User: Which surface of Bacillota acylphosphatase does this minibinder cover?

Target: MRFIDYLKKLRDGYVINQVNHLKFPLFKPSPIVRNRLIFSGRVQKVGFRLETYELAKRLGLTGWVKNRADKNVEAEIQGENAKILFLIQYLKSLKRASVSDVEIQKMSLADDEINFQVIK

Starting binder: NKELRKALKKLLREAYRVSKAIDDDDDDDDDDDEEIFEFFLPGVDELPESELETLAHNTRIMLAEMEKKLKKKKKKKKKKQ

The two are predicted to dock like this:
Amino acid sequence: MRFIDYLKKLRDGYVINQVNHLKFPLFKPSPIVRNRLIFSGRVQKVGFRLETYELAKRLGLTGWVKNRADKNVEAEIQGENAKILFLIQYLKSLKRASVSDVEIQKMSLADDEINFQVIK
Amino acid sequence: NKELRKALKKLLREAYRVSKAIDDDDDDDDDDDEEIFEFFLPGVDELPESELETLAHNTRIMLAEMEKKLKKKKKKKKKKQ
Repeated sequence: MRFIDYLKKLRDGYVINQVNHLKFPLFKPSPIVRNRLIFSGRVQKVGFRLETYELAKRLGLTGWVKNRADKNVEAEIQGENAKILFLIQYLKSLKRASVSDVEIQKMSLADDEINFQVIK
Repeated sequence: NKELRKALKKLLREAYRVSKAIDDDDDDDDDDDEEIFEFFLPGVDELPESELETLAHNTRIMLAEMEKKLKKKKKKKKKKQ
């Protein structure tokens, strides 16, 4: 096993365990929306995309997240509005990251989207 | 325990450097690999001491194995020349 693969397994396990121990509030039903999100601040090279991916999966959200060339993180996230808001607040609370701003833009729903992806 | 964390960061940097030297045939840095490694440098300050010792132990084992592989590569190149 390569050294970087060992570190990847440790990082993934840490994030998965952290997300699995989150206690969700009671989510009341809310409208299905799709939002484009731009996160600014210290958000790259801190596990931000992996946190987004793991929590989105647990919340049943679909879409994608990627690093931008301008050092921001971009996502499109579709699902219940209350769950998307919870995800945004969770990401803003990460100690390893520092989110200085979140731009939110309403998007049209995507048909037949069934997963959440990390885009390189 | 500041000294243990500092020593661990140095060990991690050395192991990462040697791991890249072993992969010399694909020598371009992968942005994903660097992101994984950069996740751990600040995170060392936040780990419990028991996790630090485990990480240091496993890293030393892997570093020793990687250094052995580098010596074998150098001996193979000398024989072919």

Advisor: Mainly the target's N-terminal helix, where Phe3, Ile4, Tyr6, Leu7, Leu10 and Tyr14 form a hydrophobic stretch, bordered by positively charged residues including Arg2, Lys45, Arg49 and Arg96. Every structure and outcome discussed here is computed, not measured.

User: If we swap in E38M, does the binder hold on any differently?

Advisor: Yes, it is predicted to hold on far better, and becomes the baseline. Binder Met38 lies against target Lys45, as the glutamate does, while binder Pro42 and Glu46 gain contacts with target Arg96, including a Glu46 salt bridge. The benefit may therefore be indirect.

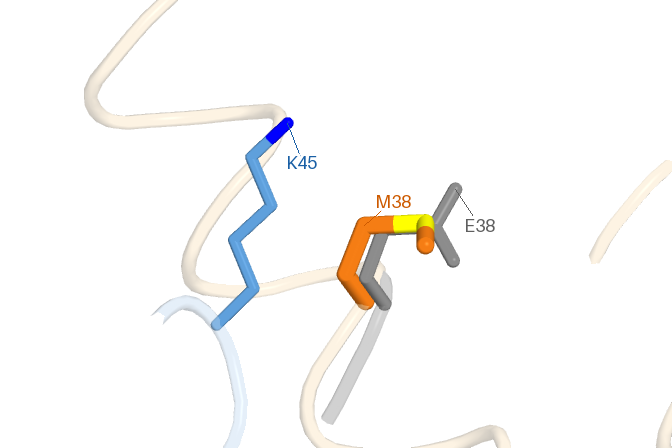
E38M beside target Lys45, with the old side chain gray, the new one orange and the target blue. Only one of the repeated predictions is pictured each time, with dashes for its possible hydrogen bonds; a bond that most other predictions lack is treated as absent in the text.

User: Assume D23Y, D33A and G43A are introduced. Does binding drop?

Advisor: No, it is predicted to rise, and all three join the baseline. Binder Tyr23 rests against target Arg2, which the aspartate only grazes. Binder Ala33 still meets target Ile4, plausibly suiting that hydrophobic neighbour better, and binder Ala43 remains marginal to target Arg96. No single substitution can be credited.

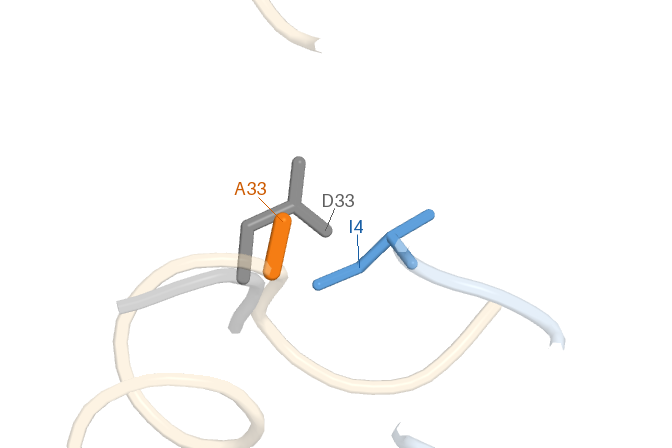
D33A beside target Ile4.

User: Would ordering L12W give me a better binder?

Advisor: No, a far worse one is predicted. Leucine skims target Phe3 and Leu7, whereas tryptophan presses against both. Its bulk may crowd the interface.

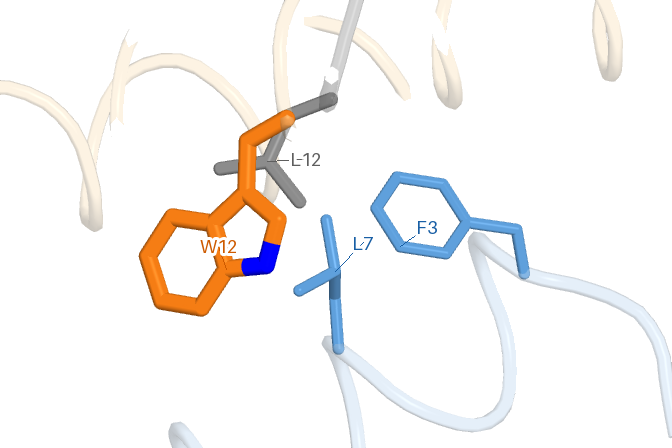
L12W beside target Phe3 and Leu7.

User: Is the T59I variant a weaker or stronger partner?

Advisor: Much weaker, as modelled. Either side chain meets target Phe3, but binder Asn58 loses its packing against target Tyr6. The larger isoleucine may disturb its neighbour's fit.

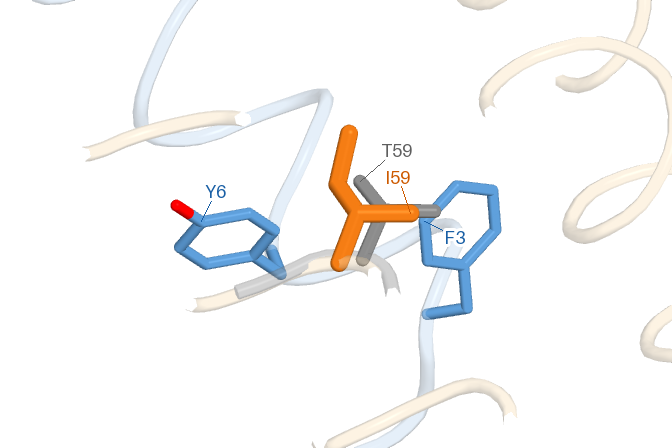
T59I with target Phe3 and Tyr6.

User: Do D32E and L47M change the binder's hold?

Advisor: Yes, the predicted hold improves, and both enter the baseline. Binder Met47 covers target Tyr14 as leucine does, while binder Glu32 stays peripheral, near target Lys8 and Lys120. Binder Glu46 gains a hydrogen bond to target Gln18, and binder Leu55 reaches target Leu10. Flexible methionine may help this region settle, though the step doesn't isolate it.

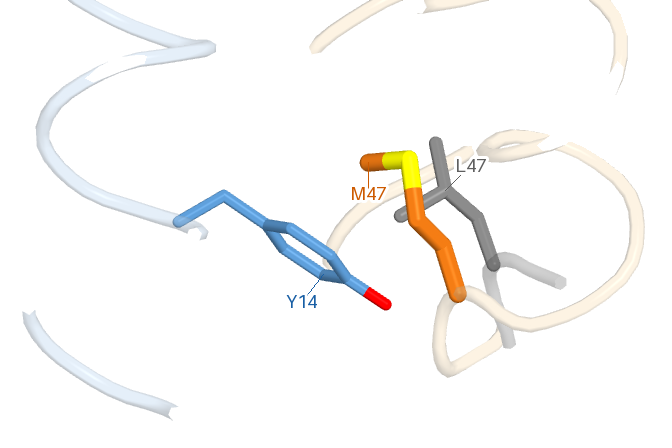
L47M beside target Tyr14.

User: Suppose Y16K, E46A and L55I go in. Is binding expected to fall?

Advisor: Yes, it is expected to fall sharply. Alanine gives up binder Glu46's hydrogen bonds to target Tyr14 and Gln18 and its salt bridge to Arg96. Binder position 16 also loses target Ile4, and position 55 loses target Tyr6. The broken polar network is a plausible contributor.

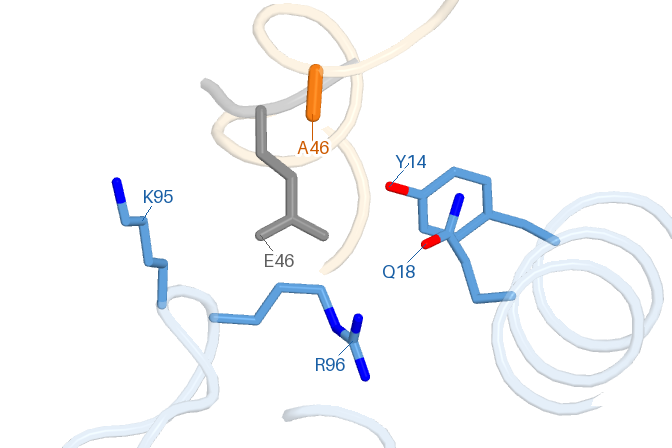
E46A with target Tyr14, Gln18, Lys95 and Arg96.

User: Would I get a better binder with E35L, F37M and F39L?

Advisor: No, the prediction is much worse, and the binder shifts position. Its Phe39 spans target Arg11, Tyr14, Val15, Val46, Gly47 and Arg96, while the smaller leucine meets only Arg42 and Val46. Binder Leu35 cannot keep the salt bridge to target Arg49. Binder Met37 settles against target Leu7, apparently without compensating.

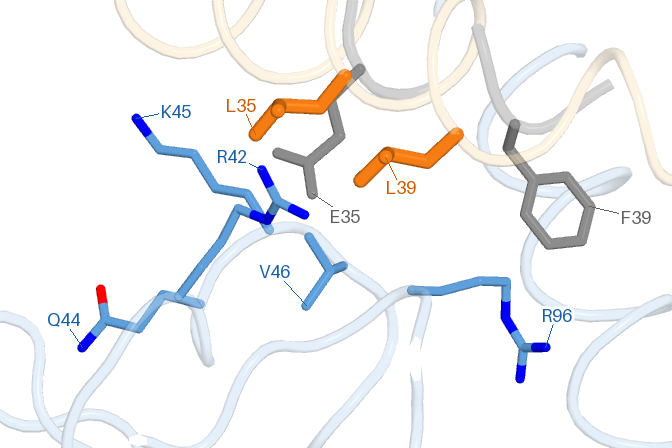
F39L and E35L with target Arg42, Gln44, Lys45, Val46 and Arg96, the old binder overlaid on the new pose.

User: Does M47Q make a weaker or stronger partner?

Advisor: A far weaker one, by prediction. Glutamine hardly reaches target Tyr14, binder Glu46 loses that ring too, and binder Pro42 leaves target Arg96. Since leucine and methionine both cover the ring, this site seems to need a nonpolar side chain.

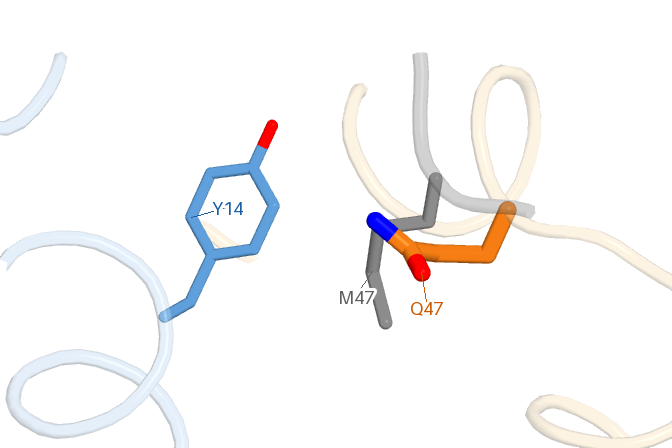
M47Q beside target Tyr14.

User: With E35P and M62R swapped in, is the grip any different?

Advisor: Yes, the modelled grip is much looser. Binder Pro35 keeps target Lys45 but forfeits the Arg49 salt bridge, and proline may distort the helix. Binder Arg62 adds a hydrogen bond to the backbone of target Met1, yet places charge against Phe3 and Tyr6. Either substitution could be responsible.

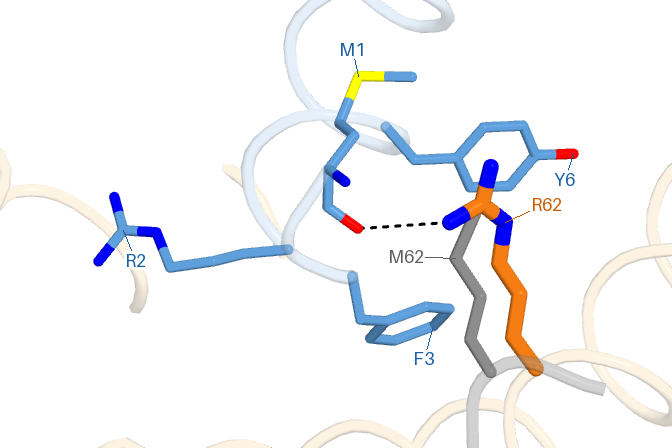
M62R with target Met1, Arg2, Phe3 and Tyr6.

User: Assume A33F, E34W and M62V are made. Does binding decline?

Advisor: Yes, a steep decline is predicted. Binder Phe33 retains target Ile4, but binder Trp34 loses the salt bridge to target Lys45. The binder's shorter Val62 reaches target Phe3 without Tyr6, and its Tyr16 and Tyr23 lose target Ile4 and Arg2, respectively. These losses may add up.

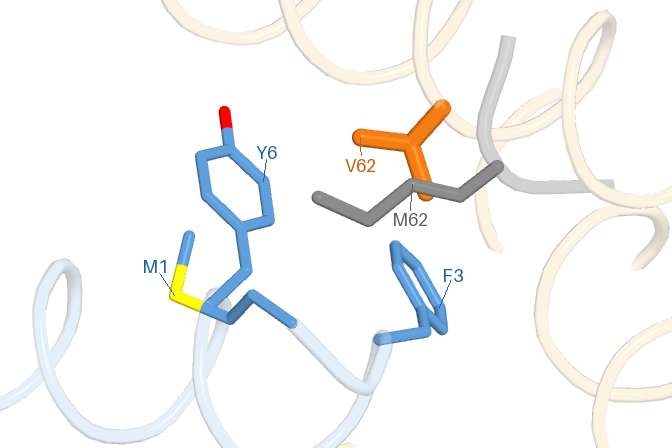
M62V with target Met1, Phe3 and Tyr6.

User: Would ordering L55D improve on the baseline?

Advisor: No, it is computed to bind far worse. Leucine touches target Tyr6 and Leu10, aspartate only Leu10, and binder Glu46 loses its bond to target Gln18. Holding a charge against this hydrophobic patch is probably costly.

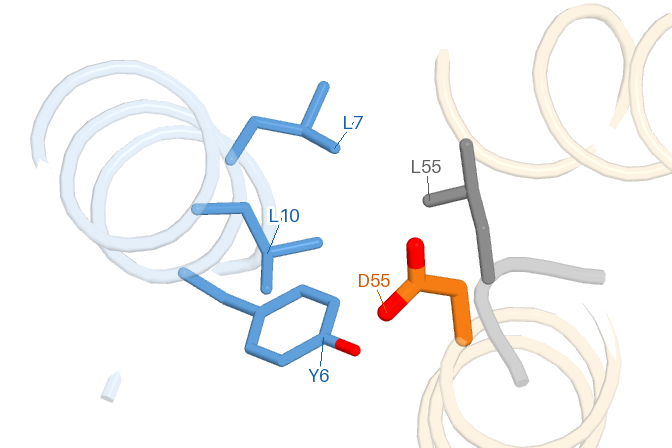
L55D with target Tyr6, Leu7 and Leu10.

User: Is a variant with Y16V, Y23E and E46Y weaker or stronger?

Advisor: Much weaker, the predictions suggest. Binder Tyr46 leans on target Lys95, abandoning glutamate's bonds to Tyr14, Gln18 and Arg96. Replacing the binder's Tyr16 and Tyr23 also removes their packing against target Ile4 and Arg2, so the blame may be shared.

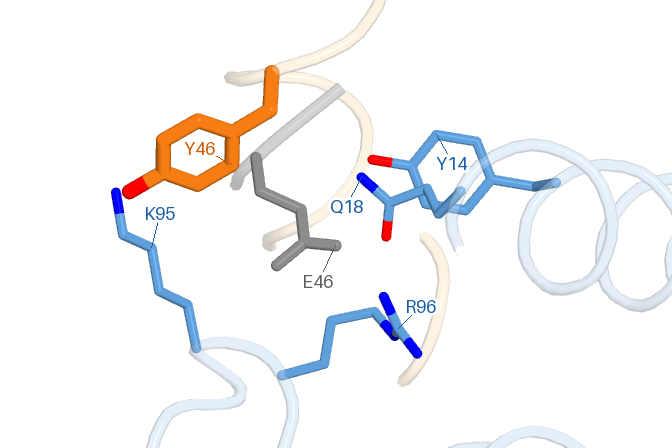
E46Y with target Tyr14, Gln18, Lys95 and Arg96.

User: If we swap in F37V and F40K, does the hold change?

Advisor: Yes, it is predicted to weaken greatly. Binder Phe40 lies across target Leu7, Leu10 and Arg11, whereas lysine keeps only Leu10 and may be repelled by the arginine. Binder position 37 makes little contact either way.

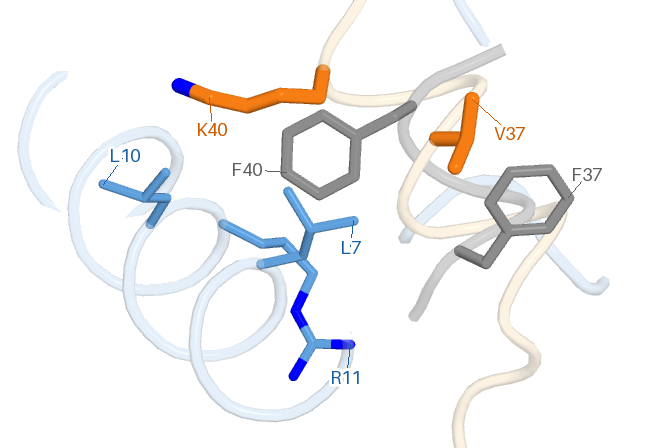
F40K and F37V with target Leu7, Leu10 and Arg11.

User: Suppose the step is A33T, F40A and A43G. Does binding drop?

Advisor: Yes, the predicted drop is large. Binder Ala40 merely brushes target Leu7, probably leaving a gap in place of the ring. Binder Thr33 keeps target Ile4, and binder Gly43 stays at the fringe of target Arg96, though both favor helices less than alanine and could contribute.

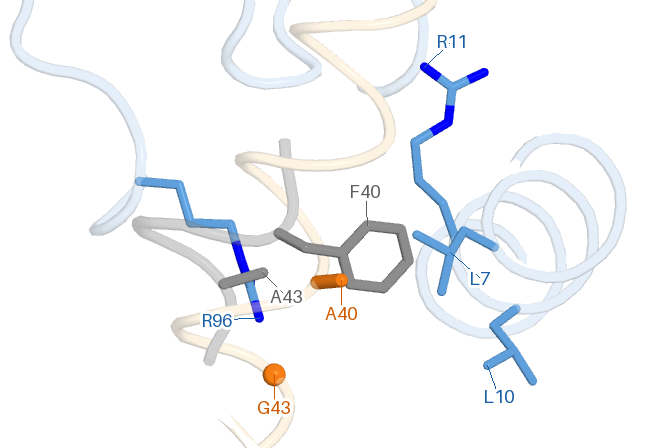
F40A and A43G with target Leu7, Leu10, Arg11 and Arg96.

User: Would E51I with L55I give me a better binder?

Advisor: No, an equivalent one is predicted, so the baseline stays. Binder position 51 loses a faint contact with target Tyr14, and binder Ile55 keeps target Leu10 but not Tyr6. That suggests L55D suffers mainly from its charge, and that the earlier loss involving L55I owes more to Y16K or E46A.

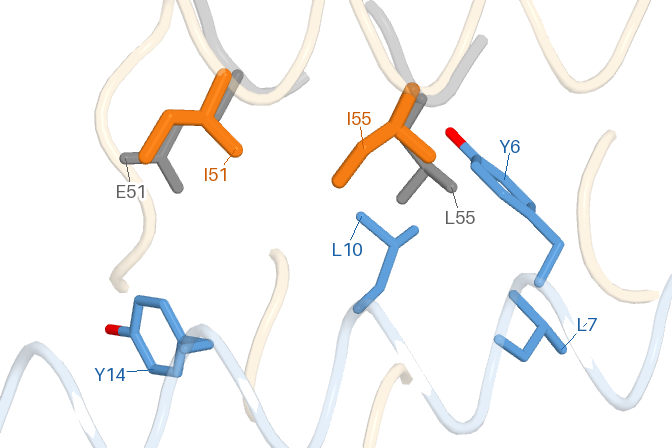
L55I and E51I with target Tyr6, Leu7, Leu10 and Tyr14.

User: Is the A43S variant a weaker or stronger partner?

Advisor: Far weaker, as modelled. Both side chains scarcely reach target Arg96, although binder Glu46 loses its packing against target Tyr14. The contacts don't explain so large an effect.

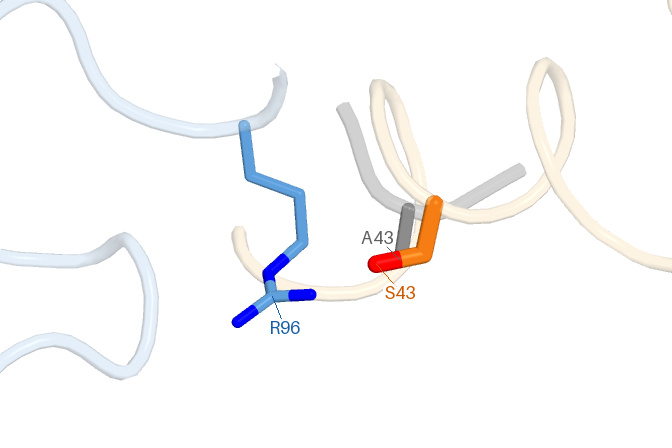
A43S beside target Arg96.

User: Which design comes out best overall?

Advisor: The baseline carrying D23Y, D32E, D33A, E38M, G43A and L47M, which has a confidently modelled interface and is predicted to bind far better than the start.

Its sequence: NKELRKALKKLLREAYRVSKAIYDDDDDDDDEAEEIFMFFLPAVDEMPESELETLAHNTRIMLAEMEKKLKKKKKKKKKKQ

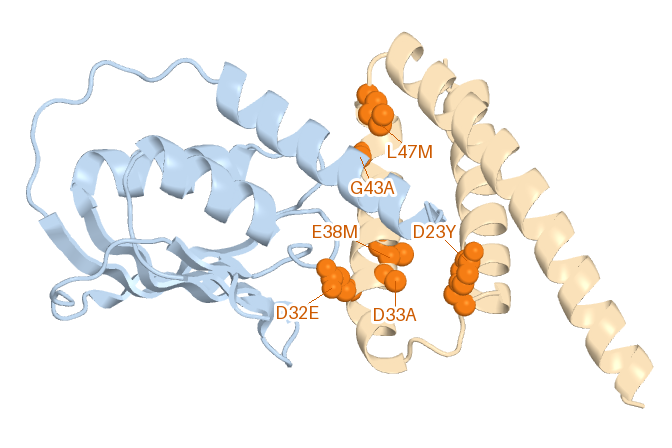
The final complex, with the target pale blue, the binder pale orange and the changed side chains as orange spheres.

User: What does this target want from a binder?

Advisor: The predictions favor nonpolar cover along the target's N-terminal helix: binder Phe39 and Phe40 at the centre, Met47 on target Tyr14, leucine or isoleucine at 55 on target Leu10, and Met62 on target Phe3 and Tyr6. Around that, they favor the binder's Met38, tyrosines at 16 and 23, and glutamates at 34, 35 and 46, paired with target Lys45, Arg49 and Arg96. Many of these preferences are inferred from combined substitutions.

In the binder, they disfavor shrinking the central aromatics, extra bulk like Trp12 or Ile59, and polar replacements like Ser43, Gln47 or Asp55.